Client: The target is a DUF6922 domain-containing protein from Bacillota: MDSQTQIPEKFKKFFWDIEFEDLDIQRHKAFIITRLLNFGDQDCIKWLFSTYSKGEIKDVVKNSRSLLKKPARFWQLYFDLKEDEMRCFEVFKKMEGMFPF

The starting nanobody is: QLQLVESGGGLVQPGGSLRLSCAASGFTISRSMMAWVRQPHGKGLEYIATIVPGLGLTYYSDSVKGRFTISRDNAKNTLYLQMNSLKPEDTAMYYCARLYFDEEIRLDYKGQGTQVTVSS

Predicted starting complex, target first:
């Protein structure tokens, strides 16, 4: 049986490409965390850390291939990670000057 | 199938302006992140600007920030790039693209592009 918890309605604007009501905090954990780490404001980040463990968020930071450059650097420093511990830095190298933001 | 058709390029003197258009079909730009990229002759592709749907956010590379403006007309399903204060280094083939943020970041730039040449 799937447990469904609701992301605060005020964050709906960050999920422009999907049906917001279909999001499940556990099933879509990696997607939700990545999206809010990239585009979220301070309220989003506060909610994120109150909803997921620091370890869960760190795992997403390490394994995501879709973090943007600025968020990636911020979270690298926050979690004290090396570049080779984060998959997104491989993506930045591959795309060079083509990487958006 | 996604189709992107760029237009509005041309020859312009330094300091001049151009407005590029990108007509999209096969998807709705109002629910997609859209971007402009360029390829100077003999060089790799360069990111220029992004517009994020629903958030009113735009992003620019440092080389064009303050001179270029990305915008869109959702009713016409068309993306725009207003280029002001053009420099010779802006000479390139310009492409519009759809940006995906699922498990990976991808740029689809399937149009032929439109050439912008800035020379005196």
């Amino acid at each position: 049986m799937d447990s469904q918890t609701q992301i605060p309605e005020k964050f709906k604007k960050f999920f422009w490409d999907i049906e917001f009501e279909d999001l499940d905090i556990q099933r879509h954990k990696a997607f939700i965390i990545t999206r809010l780490l990239n585009f979220g404001d301070q309220d989003c980040i506060k909610w994120l850390f109150s909803t997921y463990s620091k370890g869960e968020i760190k795992d997403v930071v390490k394994n995501s291939r879709s973090l943007l450059k600025k968020p990636a650097r911020f979270w690298q420093l926050y979690f004290d990670l090396k570049e080779d511990e984060m998959r997104c830095f491989e993506v930045f190298k591959k795309m060079e000057g083509m990487f958006p933001f | 199938q996604l189709q992107l058709v760029e237009s509005g390029g041309g020859l312009v003197q330094p300091g001049g302006s151009l407005r590029l258009s990108c007509a999209a079909s096969g998807f709705t730009i109002s629910r997609s992140m859209m971007a402009w990229v360029r390829q100077p002759h003999g060089k790799g592709l360069e990111y220029i600007a992004t517009i994020v749907p629903g958030l009113g956010l735009t992003y620019y590379s440092d080389s064009v920030k303050g001179r270029f403006t990305i915008s869109r007309d959702n009713a016409k399903n068309t993306l725009y790039l207003q280029m002001n204060s053009l420099k010779p280094e802006d000479t390139a083939m310009y492409y519009c693209a759809r940006l995906y943020f699922d498990e990976e970041i991808r740029l689809d730039y399937k149009g032929q592009g439109t050439q912008v040449t800035v020379s005196s």

Consultant: The structures and binding effects discussed here all come from prediction rather than measurement.

Client: Numbering sequentially along each chain, in which direction does changing the binder's proline 53 to alanine push binding?

Consultant: Downward, by prediction. Alanine still rests against target Trp16, but binder Met33, Leu45 and Leu99 lose their contacts with target Trp16, Met98 and Pro100, respectively. The smaller residue may let the binder settle differently. The starting design remains the parent sequence.

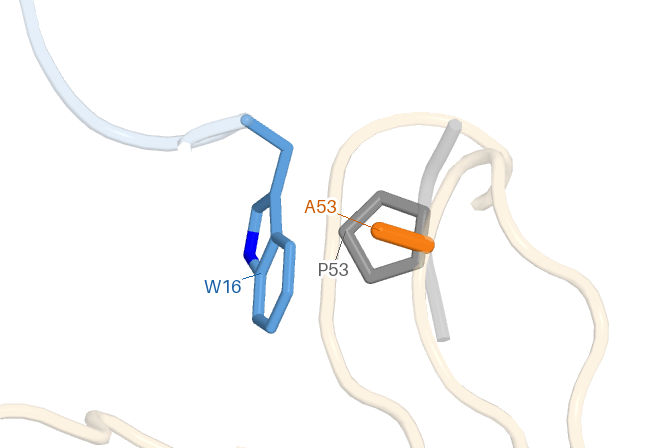
Proline 53 to alanine, with the old side chain gray, the new one orange and target Trp16 blue. In every panel, a dashed line is a polar contact in that particular model; a bond that most other predictions lack is treated as absent in the text.

Client: Does threonine 50 to valine, with glycine 54 to asparagine, weaken or strengthen binding?

Consultant: It strengthens predicted binding. Val50 keeps threonine's contact with target Phe101 and adds target Phe99, with a methyl replacing a hydroxyl beside these nonpolar rings. Glycine had no steady partner, whereas Asn54 lies against target Lys13 and hydrogen-bonds to its backbone. Either change could contribute, and both enter the parent sequence.

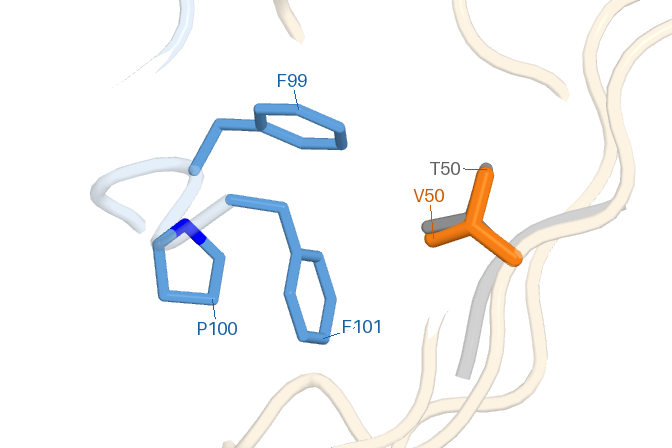
Threonine 50 to valine beside target Phe99, Pro100 and Phe101.

Client: Is tyrosine 100 to lysine enhancing, neutral or detrimental for affinity?

Consultant: Enhancing, as modelled. Neither residue steadily touches the target, and binder Tyr59 loses its contact with target Phe39, so the contacts don't explain the gain. Lys100 is carried forward.

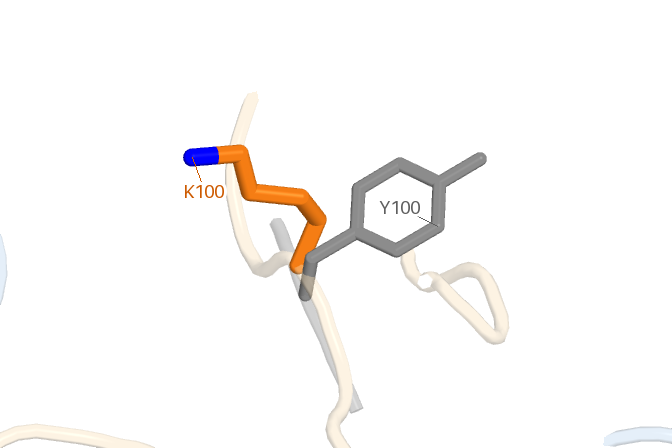
Tyrosine 100 to lysine, with no target residue near enough to draw.

Client: Which way does arginine 31 to tryptophan, with phenylalanine 101 to valine, push binding?

Consultant: Downward, in the prediction. Arg31 hydrogen-bonds to the target backbone at Trp16 and Ile18 and forms a salt bridge with Glu19. Tryptophan trades all that for contact with target Lys13. Val101 keeps phenylalanine's backbone bond to target Arg35 and contact with Phe39, adding Trp16 and Asp17. The whole binder also shifts, so neither change can be blamed alone.

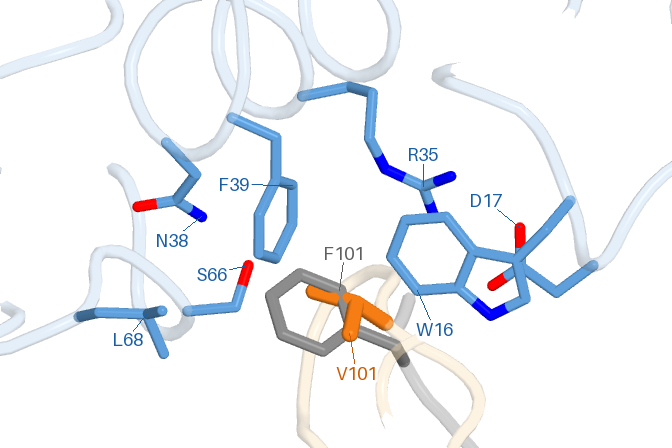
Phenylalanine 101 to valine among target Trp16, Asp17, Arg35 and Phe39.

Client: Does threonine 58 to isoleucine weaken or strengthen binding?

Consultant: It weakens computed binding. Neither side chain has a steady partner on the target, so the contacts offer no reason.

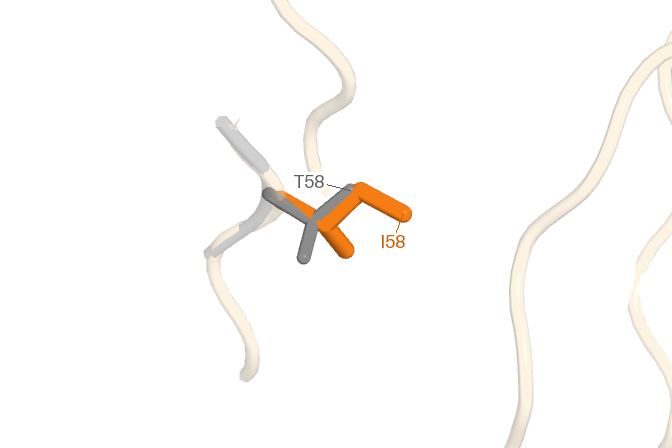
Threonine 58 to isoleucine, with no target residue within drawing range.

Client: How would you classify proline 53 to isoleucine with tyrosine 59 to valine?

Consultant: Strongly detrimental to predicted affinity. Ile53 loses proline's contact with target Trp16, and binder Val52 parts from target Phe39. Val59 still meets target Phe101 and adds Pro100, though it offers less surface than an aromatic ring. Either change could be responsible.

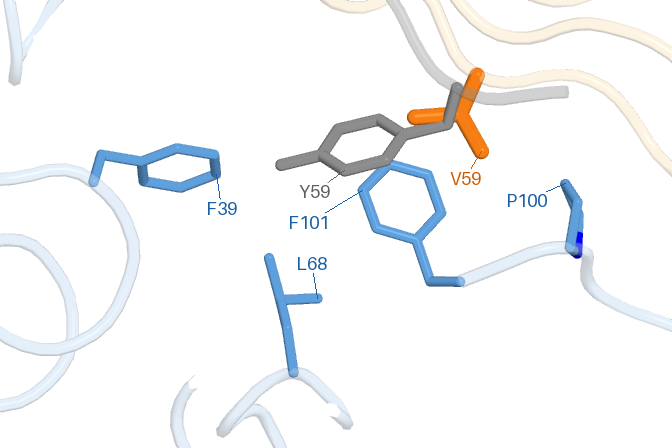
Tyrosine 59 to valine near target Phe39, Leu68, Pro100 and Phe101.

Client: Where does arginine 31 to aspartate, with asparagine 54 to tryptophan, take binding?

Consultant: Far downward, by prediction. This variant cannot be placed reliably on the target, so its contacts are unknown. Aspartate would put a negative charge where arginine pairs with target Glu19, and tryptophan removes the amide beside target Lys13. Both are plausible costs.

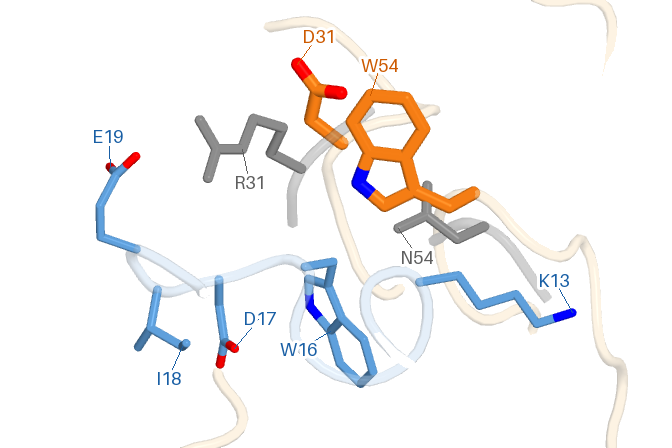
Arginine 31 to aspartate and asparagine 54 to tryptophan, with target Lys13, Trp16 and Glu19.

Client: Does valine 50 to threonine, with asparagine 54 to glycine, weaken or strengthen binding?

Consultant: It greatly weakens modelled binding. This variant restores both starting residues. Thr50 still meets target Phe101, but Gly54 only grazes target Lys13 and the hydrogen bond is gone. The valine and asparagine pair therefore appears valuable with Lys100 in the binder too.

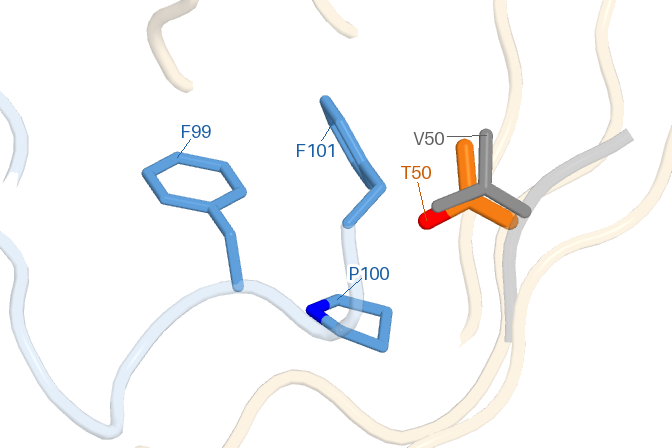
Valine 50 to threonine beside target Phe99, Pro100 and Phe101.

Client: Is arginine 31 to asparagine enhancing, neutral or detrimental?

Consultant: Detrimental, as computed. Asn31 merely brushes target Trp16, giving up the backbone bonds to Trp16 and Ile18 and the salt bridge to Glu19. This single change suggests that the target loop suits a long, positively charged side chain.

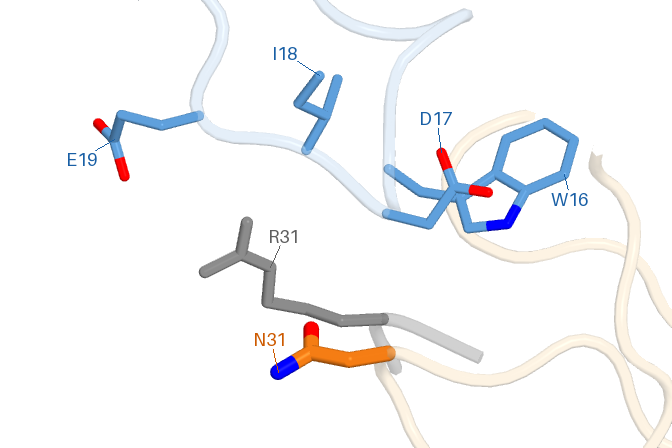
Arginine 31 to asparagine beside target Trp16, Asp17, Ile18 and Glu19.

Client: In which direction does asparagine 54 to tryptophan, with leucine 57 to methionine, push binding?

Consultant: Sharply downward, in the model. Trp54 lies against target Lys13 and Trp16 but lacks asparagine's backbone bond, while Met57 loses leucine's contact with target Phe39. A polar anchor and a hydrophobic contact disappear together, and their costs can't be separated.

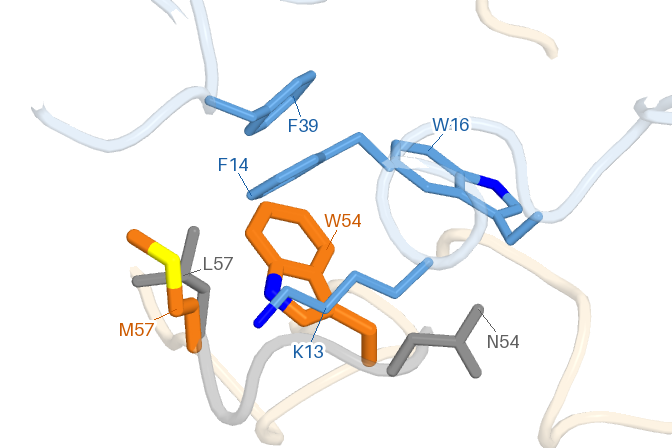
Asparagine 54 to tryptophan and leucine 57 to methionine, with target Lys13, Phe14, Trp16 and Phe39.

Client: Does proline 53 to leucine weaken or strengthen binding?

Consultant: It greatly weakens predicted binding. Leu53 loses the contact with target Trp16. Binder Asn54 and Leu55 take up that ring instead, and Asn54 stops resting against target Lys13. Leucine may fit this binder loop poorly, despite being hydrophobic.

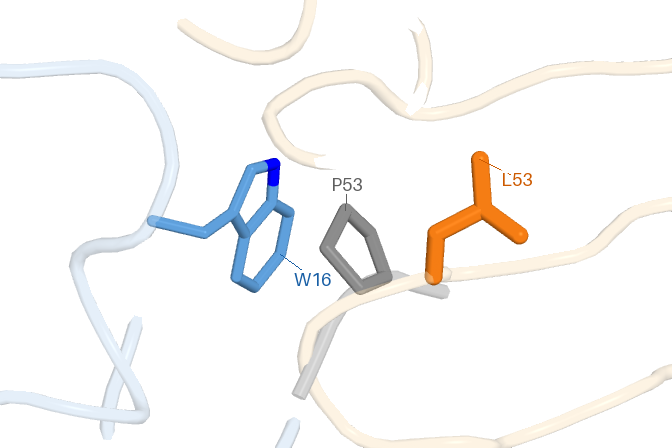
Proline 53 to leucine beside target Trp16.

Client: How would you classify valine 50 to isoleucine with phenylalanine 101 to arginine?

Consultant: Strongly detrimental, by prediction. Ile50 keeps target Phe101 and adds Phe99, but Arg101 only skims target Asp17, losing the Arg35 bond and Phe39 contact. Hydrogen bonds from binder Asn54 to target Lys13 and binder Asp102 to target Ser66 also go. The contacts point toward arginine, though this variant doesn't isolate it.

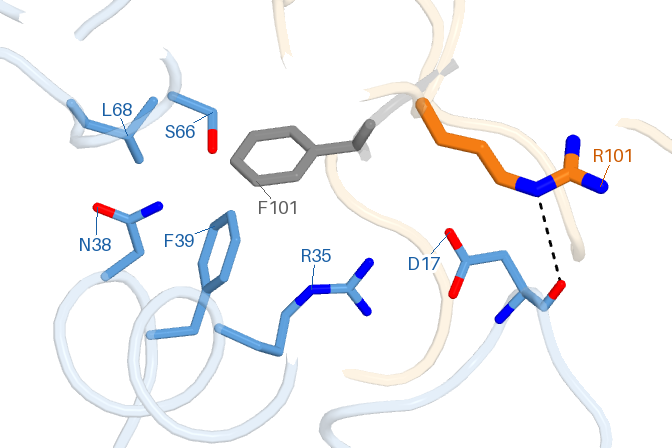
Phenylalanine 101 to arginine among target Asp17, Arg35, Phe39 and Ser66.

Client: Which way does asparagine 54 to isoleucine push binding?

Consultant: Downward, as modelled. Ile54 reaches target Phe14, Trp16 and Phe39 but gives up the Lys13 backbone bond. Meanwhile binder Leu55 loses Phe14 and Phe39, so isoleucine seems to sacrifice a hydrogen bond largely to take over its neighbour's contacts.

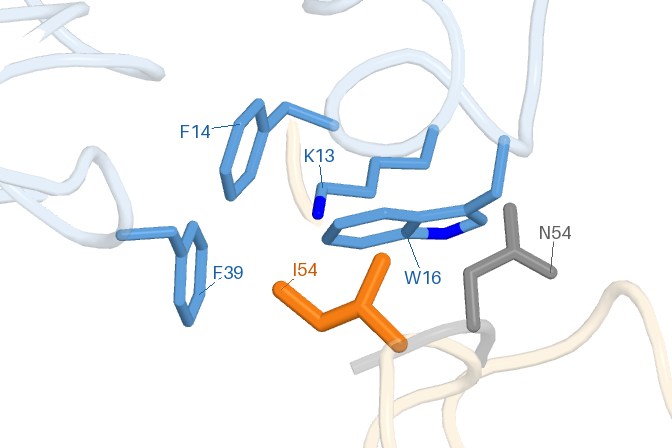
Asparagine 54 to isoleucine among target Lys13, Phe14, Trp16 and Phe39.

Client: Does serine 32 to alanine weaken or strengthen binding?

Consultant: Neither; predicted binding is about steady. Both residues only graze target Trp16, so the hydroxyl probably contributes little. The parent sequence keeps serine.

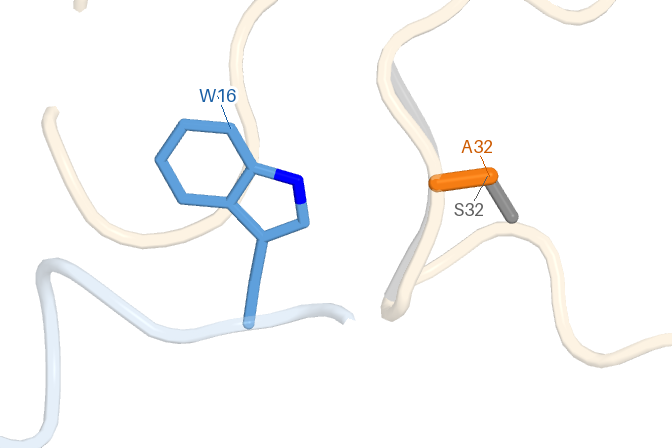
Serine 32 to alanine near target Trp16.

Client: Is phenylalanine 101 to arginine, on its own, enhancing, neutral or detrimental?

Consultant: Strongly detrimental to computed affinity. Arg101 bonds to the backbone of target Ser66 but abandons Arg35 and Phe39. Binder Asp102 loses its own bond to Ser66, and binder Asn54 leaves target Lys13. A positive charge seems ill suited to a site bordered by an aromatic ring and another arginine.

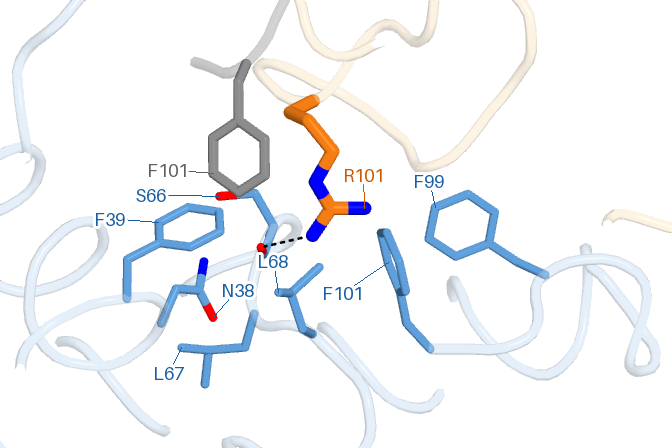
Phenylalanine 101 to arginine near target Asn38, Phe39, Ser66 and Leu68.

Client: Where does arginine 31 to histidine, with proline 53 to phenylalanine, take binding?

Consultant: Far downward, in the prediction. The shorter, mostly uncharged His31 just brushes target Trp16 and Asp17, without arginine's hydrogen bonds or salt bridge. Phe53 finds no steady partner, binder Val52 leaves target Phe39, and binder Asn54 leaves target Lys13. Lost charge and added bulk may both contribute.

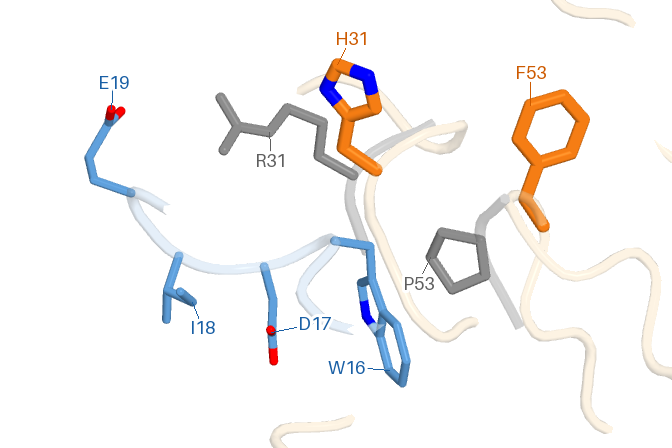
Arginine 31 to histidine and proline 53 to phenylalanine, with target Trp16, Asp17, Ile18 and Glu19.

Client: Does proline 53 to valine, with phenylalanine 101 to isoleucine, weaken or strengthen binding?

Consultant: It strengthens modelled binding, and both changes enter the parent sequence. Ile101 preserves the backbone bond to target Arg35 and the contact with Phe39, so neither requires an aromatic ring. Val53 leaves target Trp16, while binder Asn54 and Leu55 meet it and binder Tyr59 gains target Leu68. Leucine at 53 produces a similar handover of Trp16, so that alone can't explain the gain. Valine's smaller size may help, but neither change is isolated.

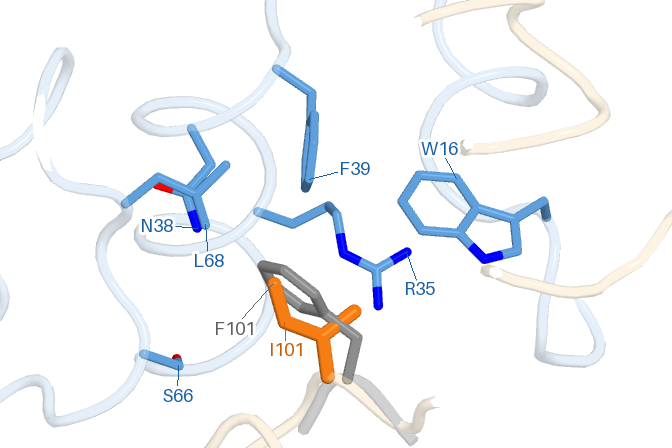
Phenylalanine 101 to isoleucine among target Trp16, Arg35, Phe39 and Leu68.

Client: How would you classify serine 32 to alanine with valine 50 to threonine?

Consultant: Detrimental, by prediction. Ala32 still grazes target Trp16 and Thr50 still meets target Phe101, but binder Leu57 loses target Phe39. Since alanine alone is neutral in the previous parent sequence, threonine is the likelier cause, perhaps because its hydroxyl suits the aromatic surface less well.

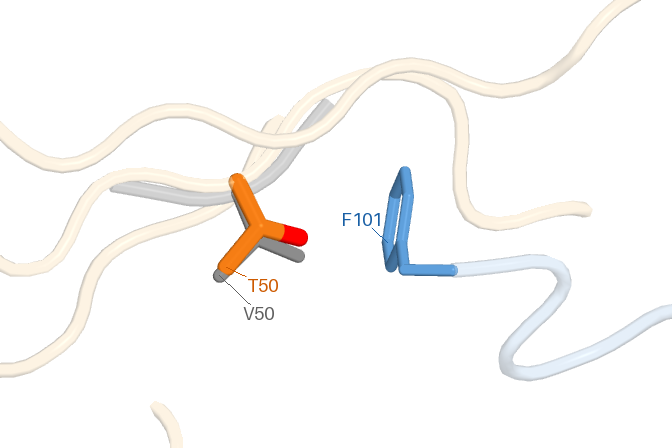
Valine 50 to threonine beside target Phe101.

Client: In which direction does threonine 28 to serine, with serine 32 to alanine, push binding?

Consultant: Nowhere much; predicted binding stays put. Binder position 28 has no steady target contact either way, and position 32 still only skims target Trp16. Neither change is kept.

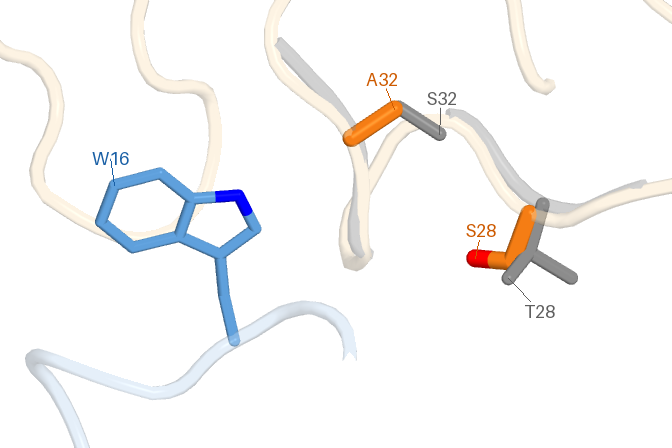
Threonine 28 to serine and serine 32 to alanine, with target Trp16.

Client: Which design comes out best overall?

Consultant: The one combining threonine 50 to valine, proline 53 to valine, glycine 54 to asparagine, tyrosine 100 to lysine and phenylalanine 101 to isoleucine. It is predicted to bind far better than the starting design, and its interface is modelled with confidence.

Its sequence is: QLQLVESGGGLVQPGGSLRLSCAASGFTISRSMMAWVRQPHGKGLEYIAVIVVNLGLTYYSDSVKGRFTISRDNAKNTLYLQMNSLKPEDTAMYYCARLKIDEEIRLDYKGQGTQVTVSS

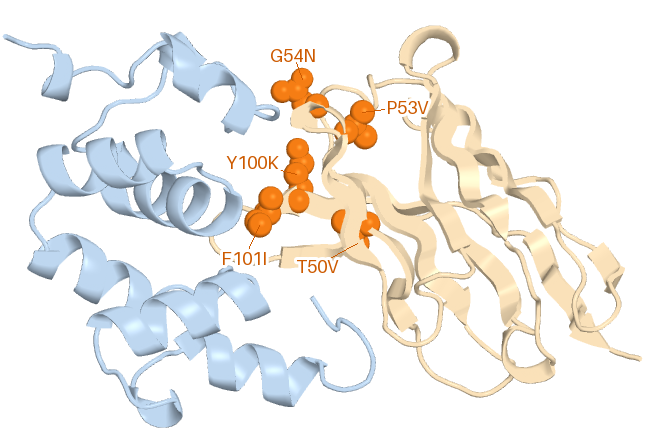
The whole final complex, with the target pale blue, the binder pale orange and side chains that differ from the start as orange spheres.

Client: What does this target want from a binder?

Consultant: The predictions favor hydrophobic cover for its aromatic residues. Binder Val52 and Leu55 cover target Trp16, while binder Val52, Leu57 and Ile101 meet target Phe39. Binder Tyr47, Val50, Tyr59 and Ile105 hold the target's tail at Met98, Phe99 and Phe101. Valine appears preferable to threonine at binder position 50, and isoleucine or phenylalanine suits 101.

They also favor polar anchors around that surface: a long, positive Arg31 for target Glu19 and the nearby backbone, and Asn54 for the backbone of target Lys13. Binder Asp102 bonds to target Ser66 and binder Glu104 pairs with target Arg65, though no variant changes either. Lys100 is favored for reasons the contacts don't reveal.

The predictions argue against replacing the binder's Arg31 or Asn54, and against arginine at 101 or isoleucine at 58. Position 53 seems to need a compact side chain: proline serves, as does valine alongside Ile101, whereas alanine does worse and every variant with something larger does far worse. The small changes tried at 28 and 32 appear to make little difference.